# Tuning a minibinder against thiamine monophosphate synthase

The target was thiamine monophosphate synthase from Nitratifractor.

Target sequence: MILYAITDPSILSFETLSSDLHRIKARGASMILYRDKKTAEYEKRAERFVEAAKEAGFGKIILHNTPQLALRLGAWGVHCSSDAYGLISEGKRLGLKTVASTHSLEEIKKAEEAGADMVTLSPLFVSPGKGKPLGEKGFTRIVQEAKVPMIALGGITDKEKIRRAMSCGASGIASIRYFA

Starting binder: SEIERRLREALEKILNNPGLSPAEKDQAFTETYAELYAEIPADDDELKARARKVVLEFFKELKAMQ

The two are predicted to dock like this:
Amino acid sequence: MILYAITDPSILSFETLSSDLHRIKARGASMILYRDKKTAEYEKRAERFVEAAKEAGFGKIILHNTPQLALRLGAWGVHCSSDAYGLISEGKRLGLKTVASTHSLEEIKKAEEAGADMVTLSPLFVSPGKGKPLGEKGFTRIVQEAKVPMIALGGITDKEKIRRAMSCGASGIASIRYFA
Amino acid sequence: SEIERRLREALEKILNNPGLSPAEKDQAFTETYAELYAEIPADDDELKARARKVVLEFFKELKAMQ
């Protein structure tokens, strides 16, 4: 089961970077993403993030939408947003593992065609600001059509929701708040 | 292997080229690596790992030159 921590400023601060990463590791995360859509210093901070995450024992360190930077910094993979699937093929060309954000079967098919190694499918449960959730039945139906491992995302805030996501056929879960 | 040897030759040639900026060295090596990576058999995880080690060595040395 994949336990994928998605970090952002709500759960990770560069002033407490090492302790935050050790906390997230202790909560069972096996994959970790540095994501900060608003920073002007993504590259400099990504360097610090990758170093600190390796020190905390992470092997599967993922950068957001930056295949070239991921290669240079020794990250394991790149996570590509749904408006940037061209980066999937770039990441594959560089020998990186590729994760694609998806919200529908249509996007999953596009991500698979681009060569994604796995996808996140969101939102499974109610998530503030994310619109109507897929629900367990909708998620289960889509999983049956997918050809790559699917990571459930959206509203997964406790172990009960993890069990429900896995019962839908997910290969793992991704969350921000579960790793807070 | 022949792929790893060519990658190490590229590392030495590019790092030691005084006519290239750090950004140009990055780009030149990255393109060479991508071409060589495509030649690695899909199931040769050992060669992929060795190639990645050369990549990390390159970027460590490039950073040290700055």
């Amino acid at each position: 089961m994949i336990l994928y921590a998605i970090t952002d400023p709500s759960i990770l601060s560069f002033e407490t970077l090492s302790s935050d990463l050790h906390r997230i590791k202790a909560r069972g995360a096996s994959m970790i993403l540095y994501r900060d859509k608003k920073t002007a210093e993504y590259e400099k901070r990504a360097e610090r993030f990758v170093e600190a995450a390796k020190e905390a024992g992470f092997g599967k360190i993922i950068l957001h939408n930056t295949p070239q930077l991921a290669l240079r910094l020794g990250a394991w993979g790149v996570h590509c947003s749904s408006d940037a699937y061209g980066l999937i093929s770039e990441g594959k060309r560089l020998g990186l593992k590729t994760v694609a954000s998806t919200h529908s079967l249509e996007e999953i098919k596009k991500a698979e065609e681009a060569g994604a190694d796995m996808v996140t499918l969101s939102p499974l449960f109610v998530s503030p600001g994310k619109g109507k959730p897929l629900g367990e039945k909708g998620f289960t139906r889509i999983v049956q059509e997918a050809k790559v491992p699917m990571i459930a995302l959206g509203g997964i805030t406790d172990k009960e929701k993890i069990r429900r996501a896995m019962s839908c056929g997910a290969s793992g879960i991704a969350s921000i708040r579960y790793f807070a | 292997s022949e792929i790893e040897r060519r990658l190490r030759e590229a590392l030495e040639k590019i790092l030691n080229n005084p006519g290239l900026s750090p950004a140009e060295k990055d780009q030149a090596f990255t393109e060479t690596y991508a071409e060589l990576y495509a030649e690695i058999p899909a199931d040769d995880d050992e060669l992929k790992a060795r190639a990645r080690k050369v990549v990390l060595e390159f970027f460590k040395e490039l950073k040290a030159m700055q």

Every structure and every effect on binding below was computed, not measured.

## 1. N17→D

The interface after N17→D was predicted to be less stable. This binder loop position made no lasting contact with the target as either asparagine or aspartate, so the contacts did not explain the loss.

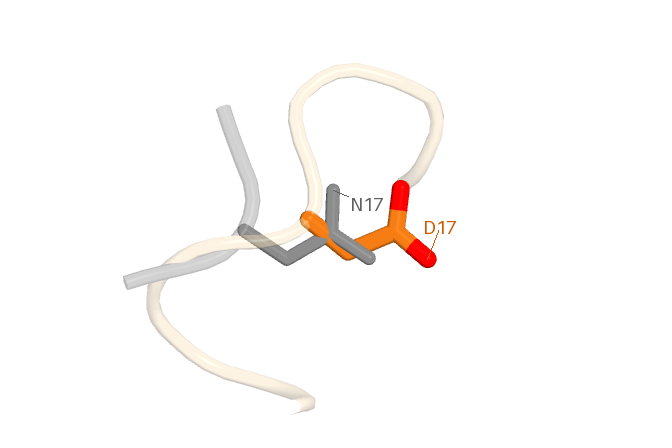
N17→D, with no target residue near enough to draw; close-ups show the old side chain in gray, the new in orange and target residues in blue. In every panel, a dashed line is a polar contact in that particular model; some don't hold up in repeat predictions, and the text doesn't count them.

## 2. K60→R

The computed verdict on K60→R was sharply reduced binding. K60, on the binder's third helix, had no regular partner on the target. Arginine preserved the charge, yet the variant could not be placed reliably, for reasons that remained unclear.

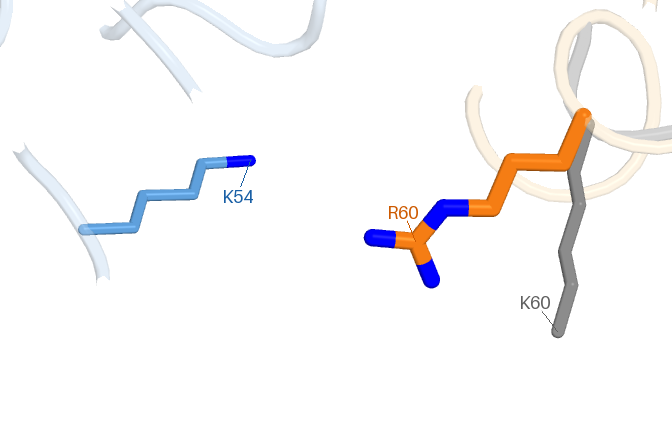
K60→R overlaid on the earlier pose, with the target's K54.

## 3. F59→M

F59→M was predicted to be detrimental to binding. Both side chains rested against the target's R72 from helix 3. The binder's T30, R52 and L56 picked up contacts, while V55 lost the target's L71. A flat, rigid ring may suit arginine better than a flexible methionine does.

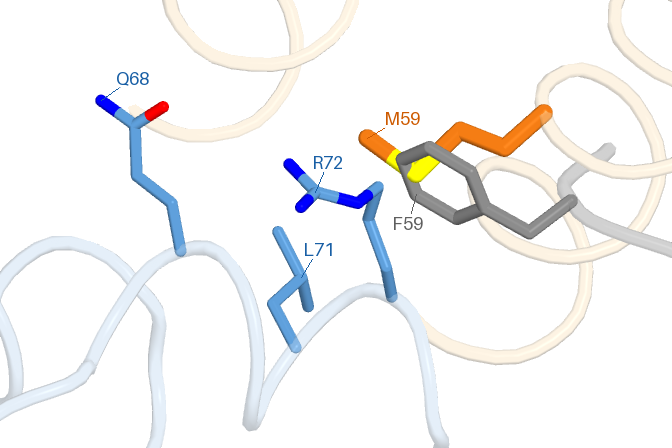
F59→M with the target's Q68, L71 and R72.

## 4. T30→M + F59→Q

T30→M + F59→Q came out as a large predicted loss, with no trustworthy pose. On helix 2, T30 had packed against and hydrogen-bonded to the target's Q68. Methionine lacks its hydroxyl, and glutamine lacks the ring F59 laid against the target's R72. Either mutation could have been responsible.

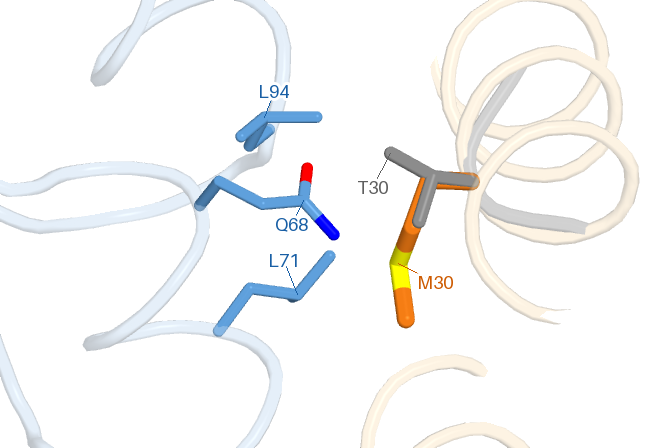
T30→M overlaid on the earlier pose, with the target's Q68, L71 and L94.

## 5. Y37→Q + V55→L

With Y37→Q + V55→L, the modelled interface was far less stable, and the binder found no convincing placement. Y37 on helix 2 had covered the target's G95, and V55 on helix 3 had touched its L71. Glycine leaves backbone exposed for a ring to lie on, so losing tyrosine may have hurt, but so may the bulkier leucine.

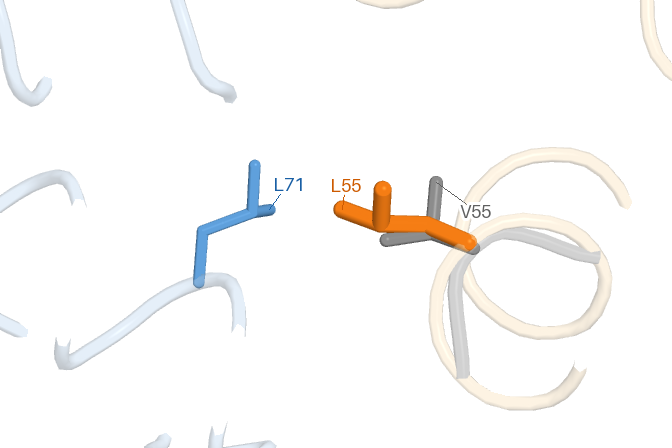
V55→L overlaid on the earlier pose, with the target's L71.

## 6. Y33→K

The prediction for Y33→K was much weaker binding, without a dependable pose. From helix 2, tyrosine had packed against the target's L71 and L94 and hydrogen-bonded to the L94 backbone. A slender, charged lysine was probably a poor substitute on that greasy patch.

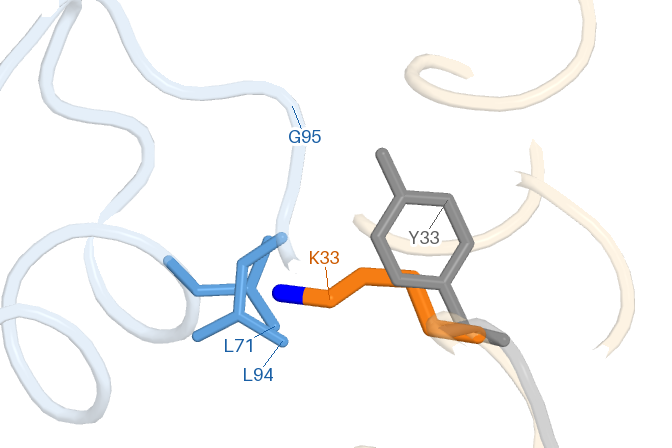
Y33→K overlaid on the earlier pose, with the target's L71, L94 and G95.

## 7. Y33→R

Y33→R was also expected to harm binding. The binder adopted a different pose, where R33 hydrogen-bonded to the backbone of the target's Q144 and A146 and leaned on its E145. Neither positive residue preserved the original pose, suggesting that the leucine patch favored tyrosine's ring.

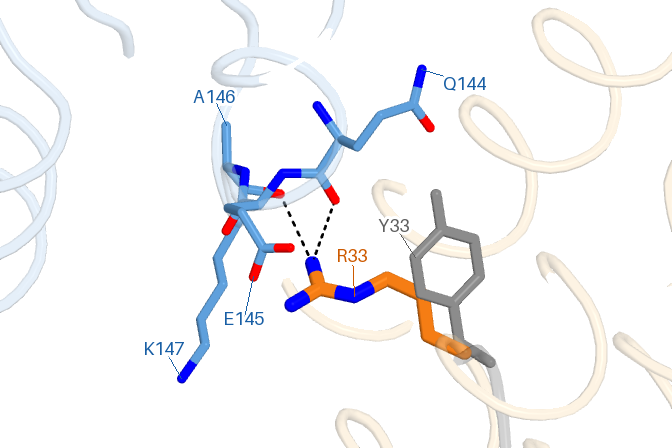
Y33→R with the old binder overlaid on the new pose, beside the target's Q144, E145, A146 and K147.

## 8. E9→A + F29→L

E9→A + F29→L registered as a predicted gain and became the baseline. Neither position, on helices 1 and 2 respectively, held a contact with the target before or after. Elsewhere, the binder's L56 settled against the target's G74, V55 left the target's L71, and E31 came near the target's like-charged E90.

Alanine favors helices, and leucine might have adjusted the binder's internal packing, but the two effects could not be separated.

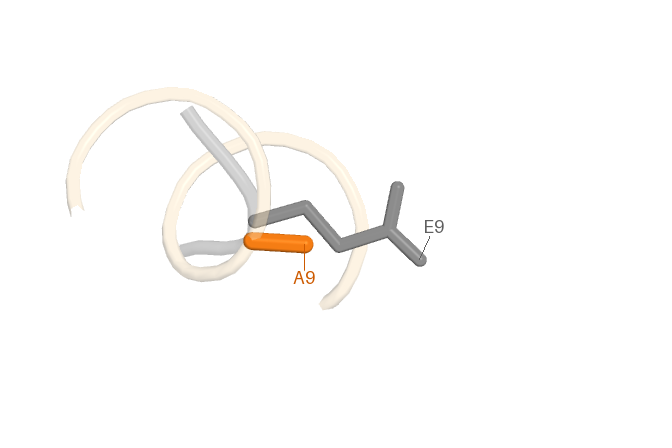
E9→A, with no target residue near enough to draw.

## 9. L47→A

The interface after L47→A was predicted to be far less stable. Neither residue at this helix 3 position engaged the target, and added packing between the binder's T30 and the target's Q68 did not account for a loss. Trimming the leucine may have weakened the binder's own fold.

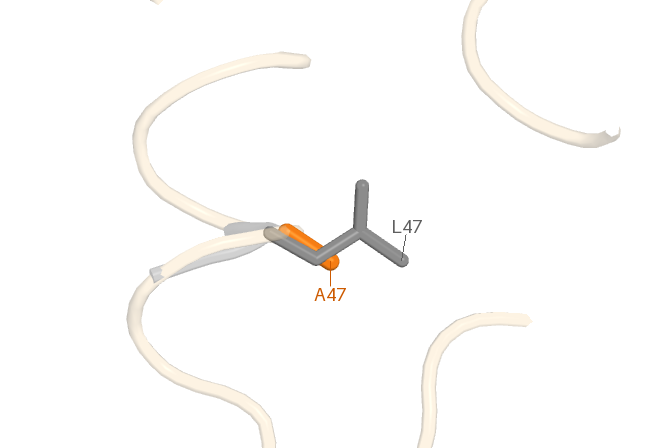
L47→A, with no target residue near enough to draw.

## 10. E35→K

The computed verdict on E35→K was essentially unchanged binding, and the baseline stayed. This helix 2 position had no persistent target contact with either charge, which may be why it tolerated the reversal.

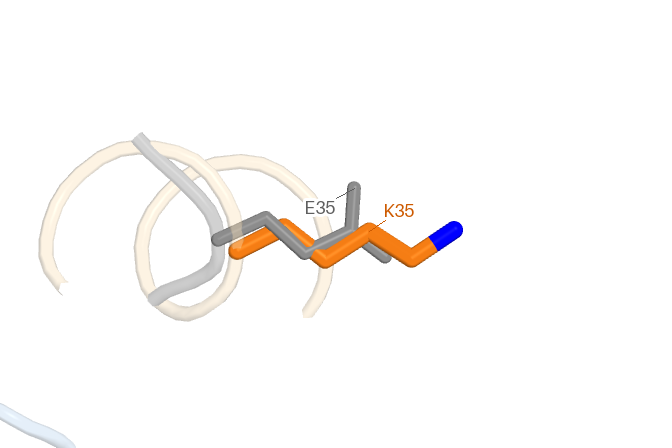
E35→K, with no target residue near enough to draw.

## 11. A34→W

A34→W was predicted to be highly detrimental, leaving no credible pose. The small alanine on helix 2 had sat against the target's R93. Tryptophan probably needed more room than that close approach allowed.

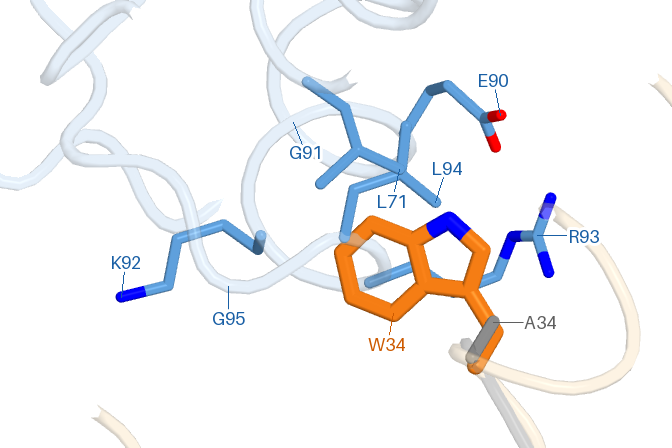
A34→W overlaid on the earlier pose, with the target's L71 and E90 through G95.

## 12. R52→Y

R52→Y came out as a large computed loss. Arginine on helix 3 had packed against the target's L71 and hydrogen-bonded to its A75 backbone. Tyrosine kept both interactions and added packing on the target's G74, while the binder's E31 moved away from the target's E90. These seemingly harmless changes left the loss unexplained.

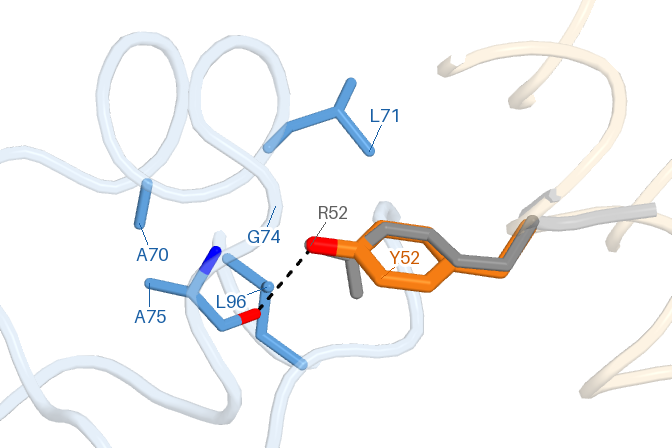
R52→Y with the target's A70, L71, G74, A75 and L96.

## 13. K53→R

The interface after K53→R was predicted to be more stable, and this variant became the baseline. Neither side chain held onto the target, but the binder's neighboring R52 gained a hydrogen bond to the target's L71 backbone. The benefit may have come indirectly, through the positioning of helix 3.

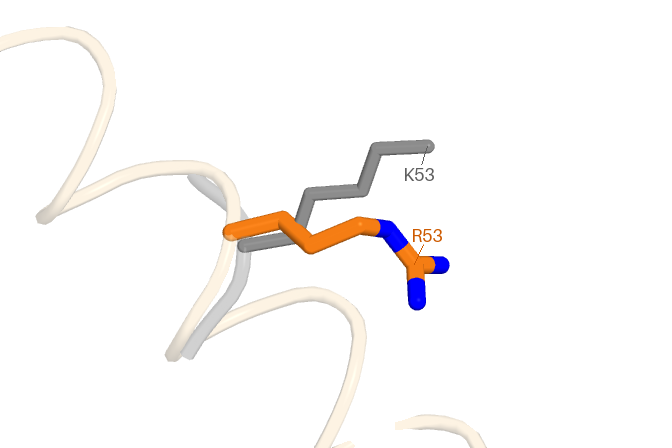
K53→R, with no target residue near enough to draw.

## 14. E31→D + R52→Q

The prediction for E31→D + R52→Q was roughly unchanged binding, so neither was kept. On helix 2, the shorter aspartate retained the salt bridge to the target's R93 without sitting near its negative E90. R52 had hydrogen-bonded to the target's backbone at A70, L71 and A75 and packed on L71 and G74; glutamine instead bonded to the G95 backbone.

Reduced repulsion might have offset the lost contacts, or both mutations might have mattered little.

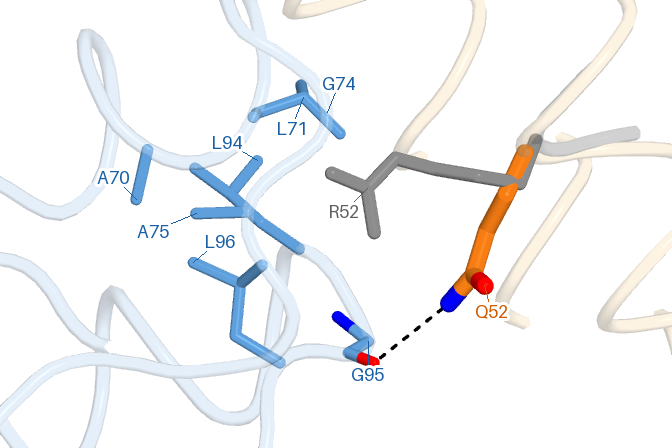
R52→Q with the target's A70, L71, G74, A75, L94, G95 and L96.

## 15. L56→R

L56→R was expected to be detrimental to binding. Leucine on helix 3 had rested on the target's G74. Arginine kept that contact and added packing and a backbone hydrogen bond with the target's L73, but brought its positive charge near the target's K54. The binder's R52 also lost hold of the target's A70 and L71. Repulsion plausibly outweighed the new contacts.

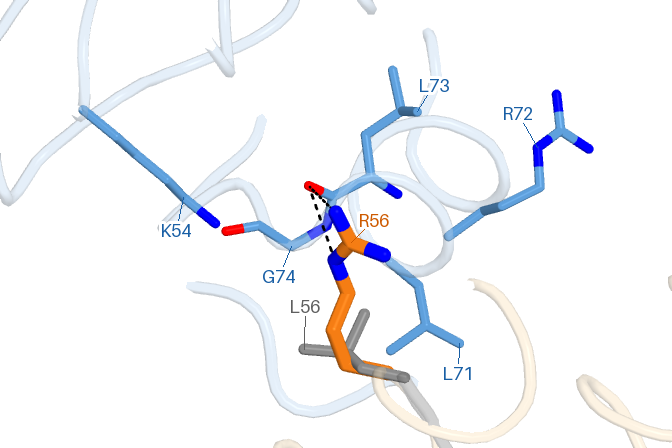
L56→R with the target's K54, L71, R72, L73 and G74.

## 16. D26→I

D26→I was a predicted gain and was kept. On helix 2, a salt bridge to the target's R72 gave way to packing against the same residue. Exposed salt bridges often contribute little because water competes for both charges, whereas isoleucine can cover arginine's nonpolar stem. The binder's R52 again lost its contacts with the target's A70 and L71, suggesting that these were dispensable.

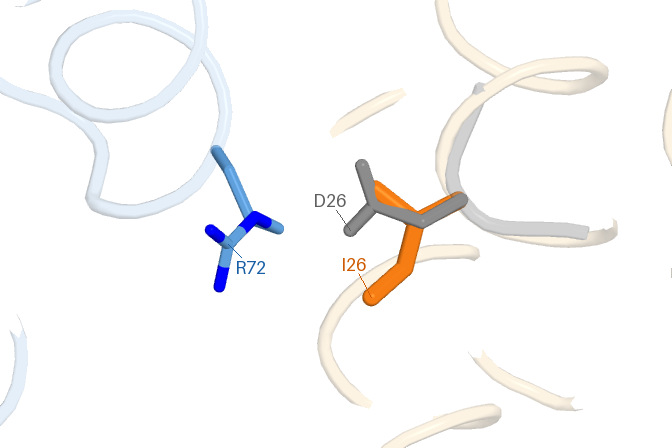
D26→I with the target's R72.

## The final design

The best design carried E9→A + D26→I + F29→L + K53→R. It was predicted to bind far better than the starting binder, with a confidently modelled interface.

Final binder: SEIERRLRAALEKILNNPGLSPAEKIQALTETYAELYAEIPADDDELKARARRVVLEFFKELKAMQ

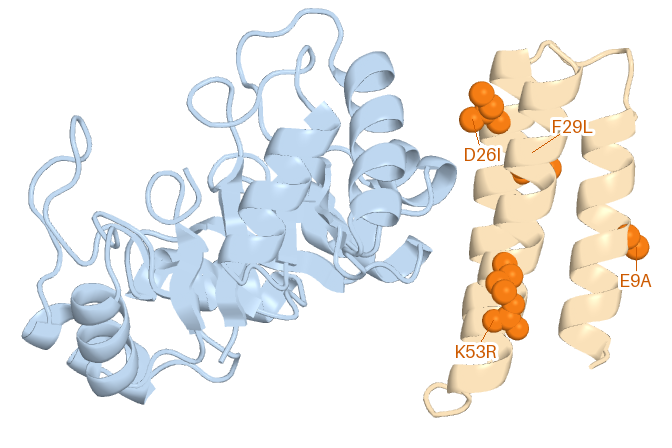
The final complex, with the target in pale blue, the binder in pale orange and the side chains that differ from the start as orange spheres.

## What this target wants

The predictions favored nonpolar packing from binder helices 2 and 3 around the target's L71, R72 and L94. That meant tyrosine at binder position 33 for the two leucines, phenylalanine at 59 for L71 and R72, and isoleucine at 26 for R72. They also favored a small residue at 34 against the target's R93 and an uncharged leucine at 56 over its G74. The binder's T30 and Y37 covered the target's Q68 and G95, though neither was tested alone.

Polar contacts completed the modelled interface: an acid at binder position 31 paired with the target's R93, the binder's K63 with the target's E47, and arginine at 52 with the target's A75 backbone. Glutamine at 52 was tolerated alongside D31.

The predictions disfavored positive charge at binder positions 33 and 56, bulk at 34, tyrosine at 52 and methionine at 59. Positions without target contacts mattered too: N17, L47 and K60 fared better left alone, while R53 and the A9 and L29 pair improved predicted binding.